Antibody Fv variants against a NIPSNAP domain-containing protein

The target was a NIPSNAP domain-containing protein from Betaproteobacteria, possibly a single domain of it: MQVFVGIWRPTEQWLALSRPARTAYLSKLSAATRLRLGVKAESIAWAENINPESTERTQFFCVWRFPTEAMGEQYLAVLAEHQWNDYFETESFYGAPKTPFDVMTKHVML

The starting Fv, with heavy and light chains each numbered sequentially: VH: QITLKESGPTLVKPTQTLTLTCTFSGFVLDYWVHGVSWIRQPPGKALEWLASIGENDEERYNPSLKSRLTVTKDTSKNQVVLTMTNMDPVDTATYYCARNQLNALDYWGQGTLVTVSS VL: DIQMTQSPSSLSTSVGDRVTITCRASQDIDEYLAWYQQKPGKAPKLLIYDNEPLDSGVASRFSGSGSGTDFTFTISSLQPEDVATYFCQQIYSSLWTFGQGTKLEIK

Predicted structure:
């Protein structure tokens, strides 16, 4: 089990694409992702960041729960295979889920 | 080739539950682009969106009908099922399933007329 | 809910004429609008998505324009096969709503 967080914003290269070209790219990427991750990946949430203190431009984020620790790397691999980072500036985090008590215990023990 | 087809009863009595199945081919539900939607059209009237579903089981419903609607999927069969409870003669309509590509409905089934009468 | 109001409700005109149908949203929907054609006894067909791009195979005489709350659908030169009801749809919110339709007939 792995929790994955992705944060991204469109680049000027993305914004220069026509709407049909954007649609075609997203369609291809979505099909490839579905094929790579199968049916057991769980998308928990998708959102646009509206906090003015944390972004000056359009920015999105998502949260996934993956059944295996390898699936986060597989997700990043399919994005890379489709030149995701030419179109989007991305940051991601993933790790094994922990209770708040486990996380705070680690803070004490650091 | 992308196709969708609605199946289910064409005549339903008032208070009964309607169950419609959309069987589709040529695409799969995926995480953020392709889903299936249900839309109805009373004879001679406007289209009304009922429900949508995607790969993550993210169901969305028309809020005016939400208490009466359930949409589910069977990914292994390429099927989406709409259930609508407590049918009334005003629910007489042609019921469509359609593929959404993002938010646009780019492929439609032929529709099935459902008549609600005693 | 975002309400979509089409104008006119029906229209009768001649082959070759320019046809204009309007769609007004109850709030700003940017350009998040689609147009559909529905011929008698048939399912709707997507013509225009995201306000302006034509769906694949759609004739170039069809066009969409506008932004915010006021949108226009145009047929530059009406053809006999264009007899249909036309619907707009807002795709701005997750609660999709359609205009009531405009029935187009030929004199």
């Amino acid at each position: 089990m792995q929790v994955f967080v992705g944060i991204w914003r469109p680049t000027e290269q993305w914004l220069a694409l026509s709407r049909p070209a954007r649609t075609a790219y997203l369609s291809k990427l979505s099909a490839a992702t579905r094929l790579r991750l199968g049916v057991k990946a769980e998308s928990i949430a998708w959102a646009e960041n509206i906090n003015p203190e944390s972004t000056e431009r359009t920015q999105f984020f998502c949260v996934w729960r993956f059944p295996t620790e390898a699936m986060g790397e597989q997700y990043l691999a399919v994005l890379a295979e489709h030149q995701w980072n030419d179109y989007f500036e991305t940051e991601s985090f993933y790790g094994a889920p922990k209770t708040p008590f486990d996380v705070m215990t680690k803070h004490v023990m650091l | 080739q992308i196709t969708l087809k609605e199946s289910g009863p064409t005549l339903v009595k008032p208070t009964q539950t309607l169950t419609l199945t959309c069987t589709f081919s040529g695409f799969v539900l995926d995480y953020w682009v392709h889903g299936v939607s249900w839309i109805r059209q009373p004879p001679g009237k406007a289209l009304e969106w009922l429900a949508s579903i995607g790969e993550n089981d993210e169901e969305r419903y028309n809020p005016s009908l939400k208490s009466r609607l359930t949409v589910t999927k069977d990914t292994s069969k390429n099927q989406v099922v709409l259930t609508m409870t407590n049918m009334d003669p005003v629910d007489t309509a042609t019921y469509y399933c359609a593929r959404n590509q993002l938010n646009a409905l780019d492929y439609w089934g032929q529709g099935t007329l459902v008549t609600v009468s005693s | 809910d975002i309400q979509m109001t089409q104008s006119p409700s029906s229209l009768s005109t001649s082959v070759g004429d320019r046809v204009t149908i309007t769609c007004r949203a109850s709030q700003d929907i940017d350009e998040y609008l689609a147009w559909y054609q529905q011929k008698p006894g048939k399912a709707p067909k997507l013509l225009i998505y995201d306000n302006e791009p034509l769906d694949s195979g759609v004739a170039s005489r069809f066009s969409g324009s506008g932004s915010g709350t006021d949108f226009t659908f145009t047929i530059s030169s009406l053809q006999p096969e264009d007899v249909a009801t036309y619907f707009c749809q807002q795709i701005y919110s997750s609660l999709w709503t359609f205009g009531q339709g405009t029935k187009l007939e030929i004199k």

All structures and binding effects described here were computed, and none was measured.

The first mutant changed heavy Tyr31 to Thr, Trp32 to Pro and Glu55 to Trp. In CDR-H1, Tyr31 had lain against target Thr33, Arg34 and Trp64, and Trp32 against a patch including target Trp46 and Trp64. Glu55, in CDR-H2, had formed a salt bridge with target Arg34. With these mutations introduced, binding was predicted to weaken greatly. No reliable bound structure emerged, so the loss could not be traced to any one change, and the starting design remained the parent.

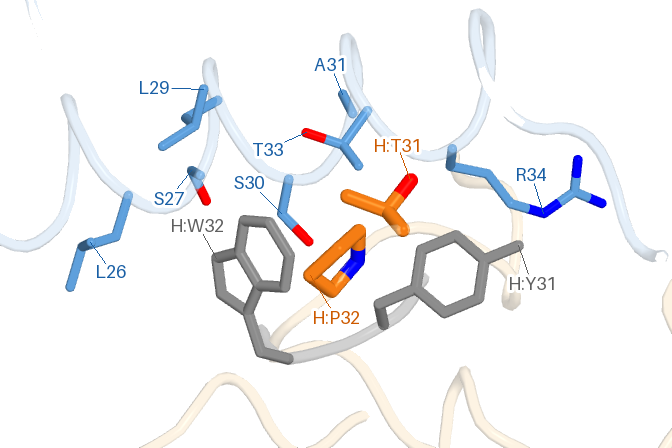
Heavy Tyr31 to Thr and Trp32 to Pro, overlaid on the parent's pose near target Ser30, Thr33 and Arg34, with old side chains gray, new ones orange and the target blue. Each close-up shows one of several predicted models, with close polar atoms joined by dashes; a bond that most other predictions lack is treated as absent in the text.

Heavy Trp32 to Tyr replaced a ring system that had touched target Leu29, Ser30, Thr33, Trp46, Trp64 and Tyr75. Given this mutation, the Fv was expected to bind far better, and it became the parent. The tyrosine stayed against Ser30 and Trp46, hydrogen-bonded to Thr33 and made a backbone hydrogen bond to Ser30. Heavy Tyr31 also reached target Ala41, while leaving Thr33. A smaller ring with a hydroxyl probably suited this partly polar site and let the loop settle.

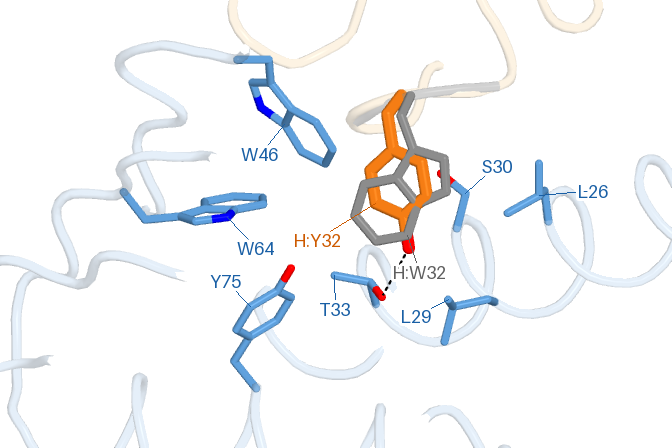
Heavy Trp32 to Tyr, with target Ser30, Thr33, Trp46 and Trp64.

The next mutant combined heavy Leu29 to Glu, Asp30 to Ser and Tyr32 back to Trp. Leu29 had made a backbone hydrogen bond to target Arg34, while Asp30 and Tyr32 had both bonded to target Ser30. For predicted binding, the combination was highly detrimental. The model could not place it with confidence. Restoring tryptophan probably contributed, but the mutations were not separated.

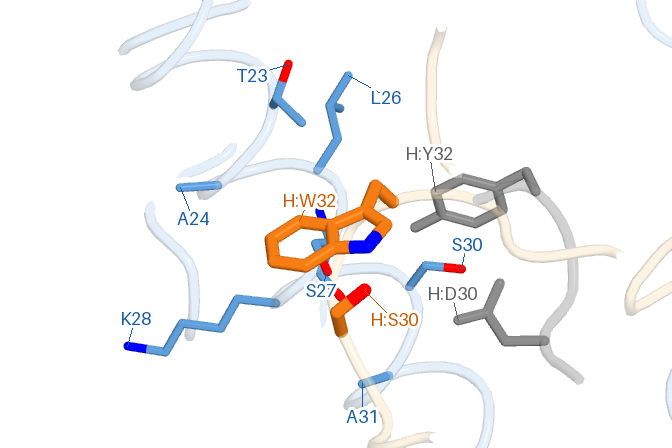
Heavy Tyr32 to Trp and Asp30 to Ser, overlaid on the parent's pose near target Leu26, Ser27 and Ser30.

Heavy Tyr31 to Thr was then tried alone. The tyrosine had rested on target Arg34, Ala41 and Trp64 and hydrogen-bonded to the backbone of Gly38 and Ala41. This mutation worsened modelled binding sharply. Threonine touched target Trp46 and Trp64 but made neither bond, and heavy His34 lost its hold on target Ser27. The side chain was probably too short to span the site.

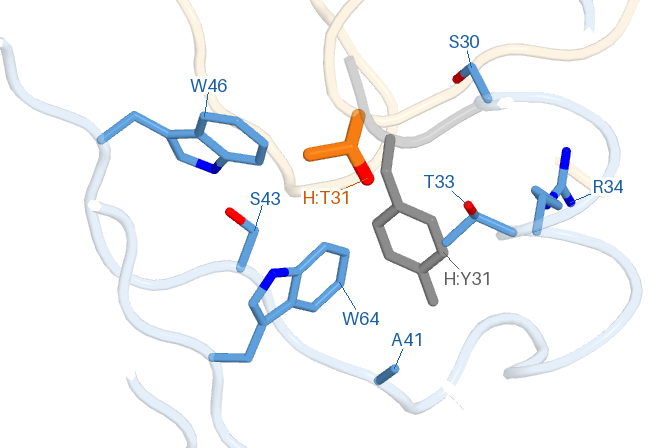
Heavy Tyr31 to Thr, with target Arg34, Ala41, Trp46 and Trp64.

Heavy Val33 to Ser altered a residue seated against Leu26, Ser27 and Ser30 on the target helix. With serine introduced, binding was predicted to fall steeply. The bound arrangement was uncertain, but a small polar group would plausibly lose the hydrophobic contact that valine made with Leu26.

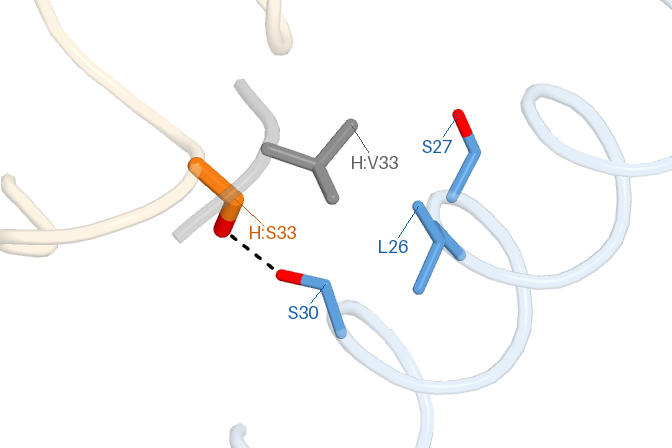
Heavy Val33 to Ser, with target Leu26, Ser27 and Ser30.

Light Pro53 to Val changed a CDR-L2 residue touching target Arg19 and Pro20. Given valine, the Fv was expected to bind about the same, and proline was kept. Valine met the same residues, suggesting that either small nonpolar side chain could serve there.

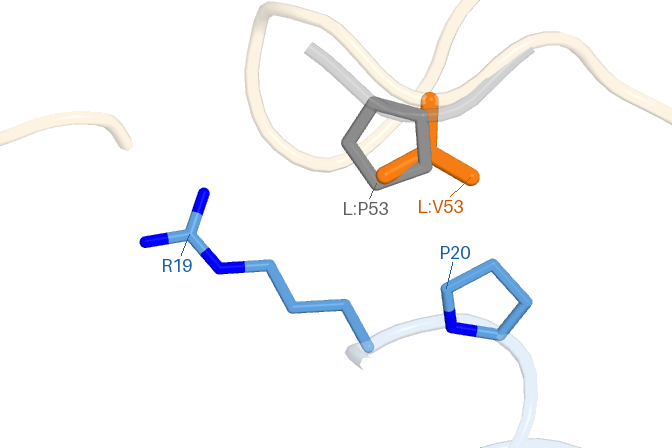
Light Pro53 to Val, with target Arg19 and Pro20.

Heavy Tyr31 to Asn put a short amide in place of the ring that lay against target Arg34 and Trp64. For computed binding, this was strongly detrimental, and no dependable complex was obtained. Hydrogen-bonding ability apparently did not suffice without tyrosine's length and aromatic surface.

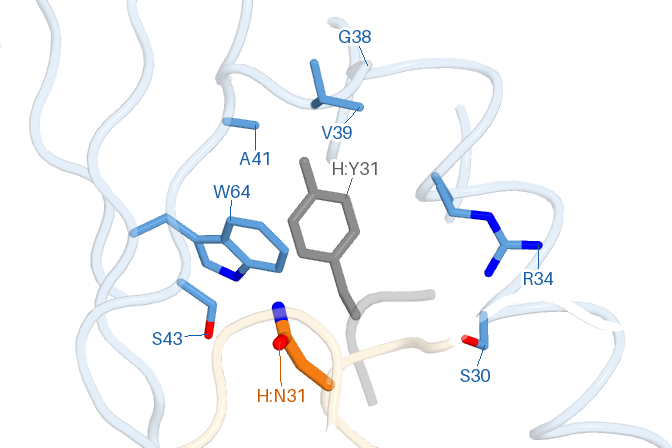
Heavy Tyr31 to Asn, with target Arg34, Gly38, Ala41 and Trp64.

Next came heavy Gln101 to Leu, in CDR-H3, where glutamine had leaned on target Thr23. This mutation improved predicted binding and joined heavy Tyr32 in the parent. Leucine kept the same partner, while heavy His34 lost a hydrogen bond to target Ser27, so the contacts did not explain the gain. A nonpolar side chain may have matched the threonine's methyl group better.

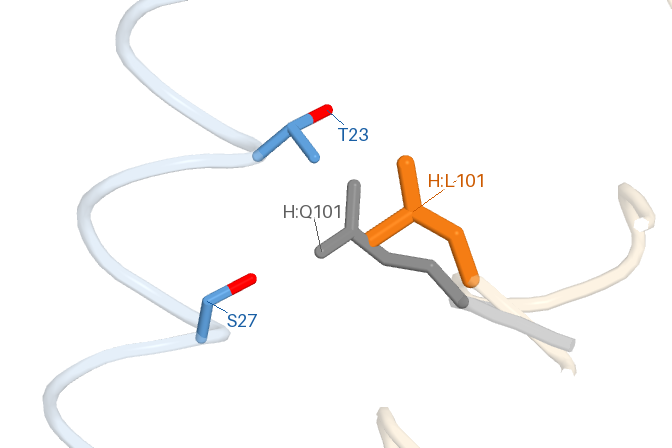
Heavy Gln101 to Leu, with target Thr23 and Ser27.

Heavy Asp30 to Lys, Val33 to Asp and Leu102 to Phe were made together. Asp30 had contacted target Ser30 and Arg34, Val33 had sat on the helix around target Leu26, and Leu102 had only grazed target Thr23. With all three introduced, binding was predicted to weaken severely, and the Fv had no clear placement. A positive charge near Arg34, a carboxylate against Leu26 or extra bulk in CDR-H3 could each have been responsible.

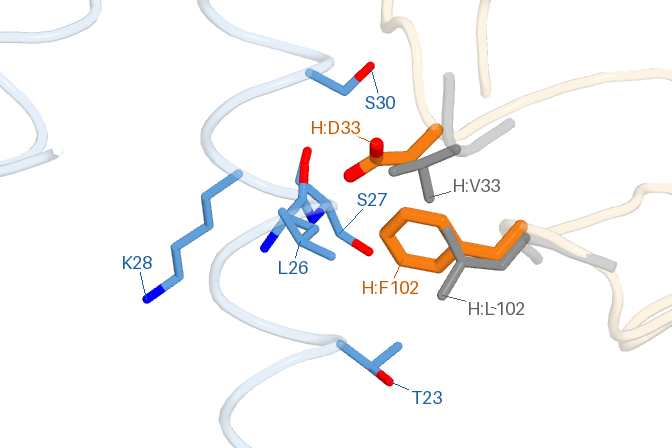
Heavy Val33 to Asp and Leu102 to Phe, overlaid on the parent's pose near target Thr23, Leu26 and Ser27.

Heavy Asp30 to Glu lengthened the acid that had hydrogen-bonded to target Ser30 and lain against Arg34. Given this mutation, the Fv was expected to bind far worse. Its contacts could not be modelled reliably. Because the charge was unchanged, aspartate's shorter reach seemed to matter.

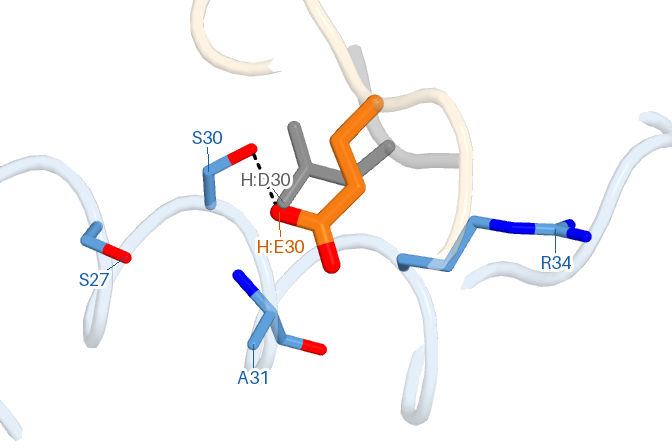
Heavy Asp30 to Glu, with target Ser30, Ala31 and Arg34.

Heavy Glu55 to His replaced the salt-bridge partner of target Arg34, which had also touched target Val39. For predicted binding, histidine was detrimental. It stayed against both residues but formed no salt bridge, pointing to the lost negative charge as the likely cause.

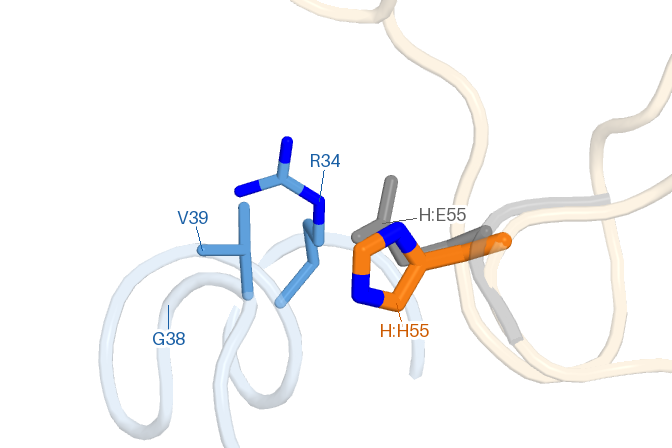
Heavy Glu55 to His, with target Arg34, Gly38 and Val39.

Heavy Leu102 to Tyr enlarged a CDR-H3 residue that had only brushed target Thr23. This mutation greatly worsened computed binding and left the complex poorly defined. So slight a contact did not explain the loss, though the ring may have crowded the interface or reshaped the loop.

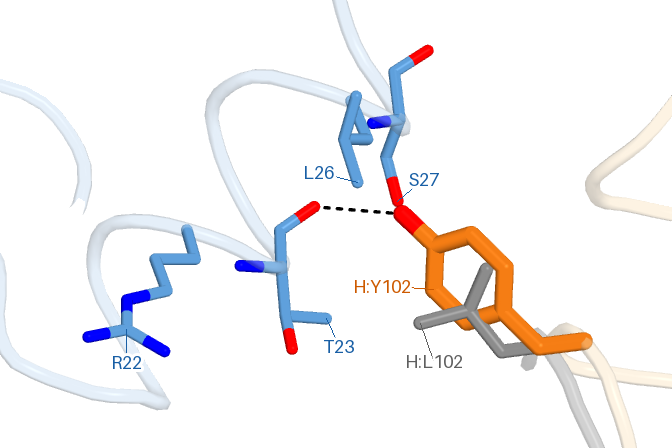
Heavy Leu102 to Tyr, with target Arg22, Thr23, Leu26 and Ser27.

Heavy Glu55 to Trp placed a large aromatic where the acid had met target Arg34 and Val39. With tryptophan introduced, binding was predicted to weaken. It touched both residues and added a hydrogen bond to the backbone of target Gly38, but the salt bridge was gone. As with histidine, packing apparently could not replace charge pairing.

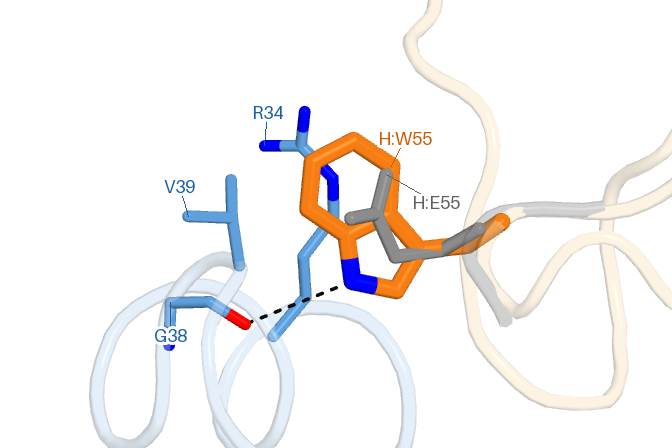
Heavy Glu55 to Trp, with target Arg34, Gly38 and Val39.

Heavy Tyr31 to Ile removed a ring that, in this parent, contacted target Arg34 and Trp64 and bonded to the Gly38 backbone. Given isoleucine, the Fv was expected to bind much worse. The new residue kept Trp64 and made a backbone hydrogen bond to target Ser30, but lost Arg34 and Gly38. Together with threonine and asparagine, it suggested that the site needed the reach of a hydroxyl-tipped ring.

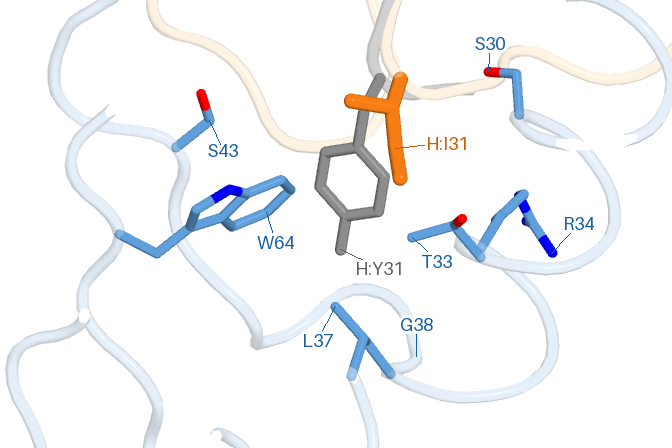
Heavy Tyr31 to Ile, with target Ser30, Arg34, Gly38 and Trp64.

Light Ser94 to Tyr changed a CDR-L3 residue with no consistent target contact. For modelled binding, it was roughly neutral, and serine was retained. Tyrosine found no lasting partner either, probably because the position lay too far from the target.

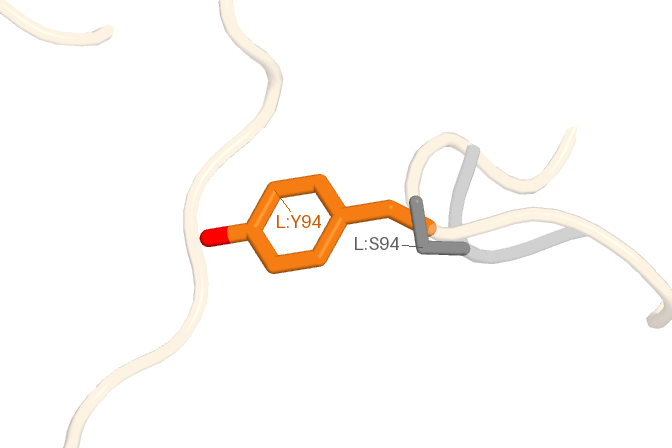
Light Ser94 to Tyr, with no target residue near enough to draw.

Another mutant combined heavy Val28 to Phe, heavy Glu59 to Lys and light Asp50 to Gln. Val28 had just reached target Arg34, Glu59 had no stable contact, and Asp50 had made a backbone hydrogen bond to target Arg19. This set improved predicted binding and was carried forward. Heavy Phe28 lay against target Arg34 and Leu35, heavy Lys59 remained unengaged, and light Gln50 kept the backbone bond. Light Glu52 gained contact with target Arg19 and Pro20 as light Pro53 left Pro20. The added phenyl packing was a plausible contributor, but none of the three was tested alone.

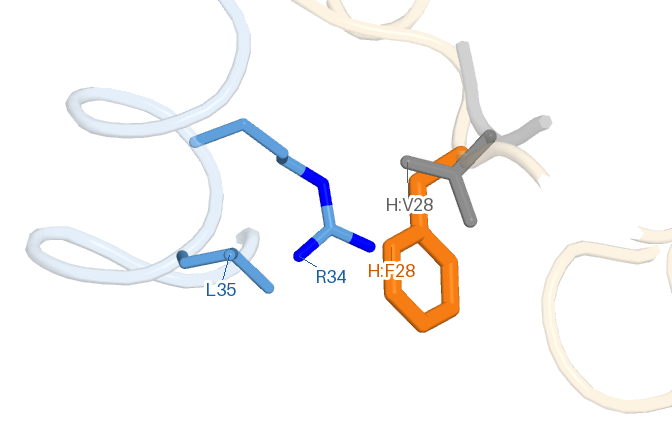
Heavy Val28 to Phe, with target Arg34 and Leu35.

The best design carried heavy Val28 to Phe, Trp32 to Tyr, Glu59 to Lys and Gln101 to Leu, plus light Asp50 to Gln. Its interface was modelled with confidence, and it was predicted to bind far better than the start.

Its sequence was: VH: QITLKESGPTLVKPTQTLTLTCTFSGFFLDYYVHGVSWIRQPPGKALEWLASIGENDEKRYNPSLKSRLTVTKDTSKNQVVLTMTNMDPVDTATYYCARNLLNALDYWGQGTLVTVSS VL: DIQMTQSPSSLSTSVGDRVTITCRASQDIDEYLAWYQQKPGKAPKLLIYQNEPLDSGVASRFSGSGSGTDFTFTISSLQPEDVATYFCQQIYSSLWTFGQGTKLEIK

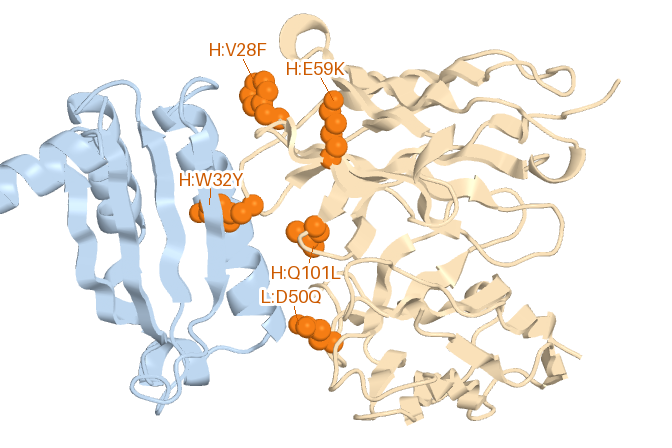
The whole final complex, with the target pale blue, the Fv pale orange and side chains that differ from the start as orange spheres.

Overall, the predictions favored an interface carried by CDR-H1, lying along the target helix from Leu26 to Leu35 and reaching target Trp46 and Trp64. On the heavy chain, they preferred a short acid at 30, tyrosine at 31 and 32, a compact nonpolar valine at 33, and an acid at 55 to pair with target Arg34. Leucine suited heavy 101 and 102 beside target Thr23, while heavy Phe28, heavy Lys59 and light Gln50 were supported only as a group. The light chain held target Arg19, partly through a salt bridge from light Glu31, and tolerated the mutations tried at 53 and 94. The predictions argued against shortening heavy Tyr31, returning tryptophan to heavy 32, lengthening heavy Asp30, making heavy Val33 polar, removing the charge of heavy Glu55 or placing tyrosine at heavy 102.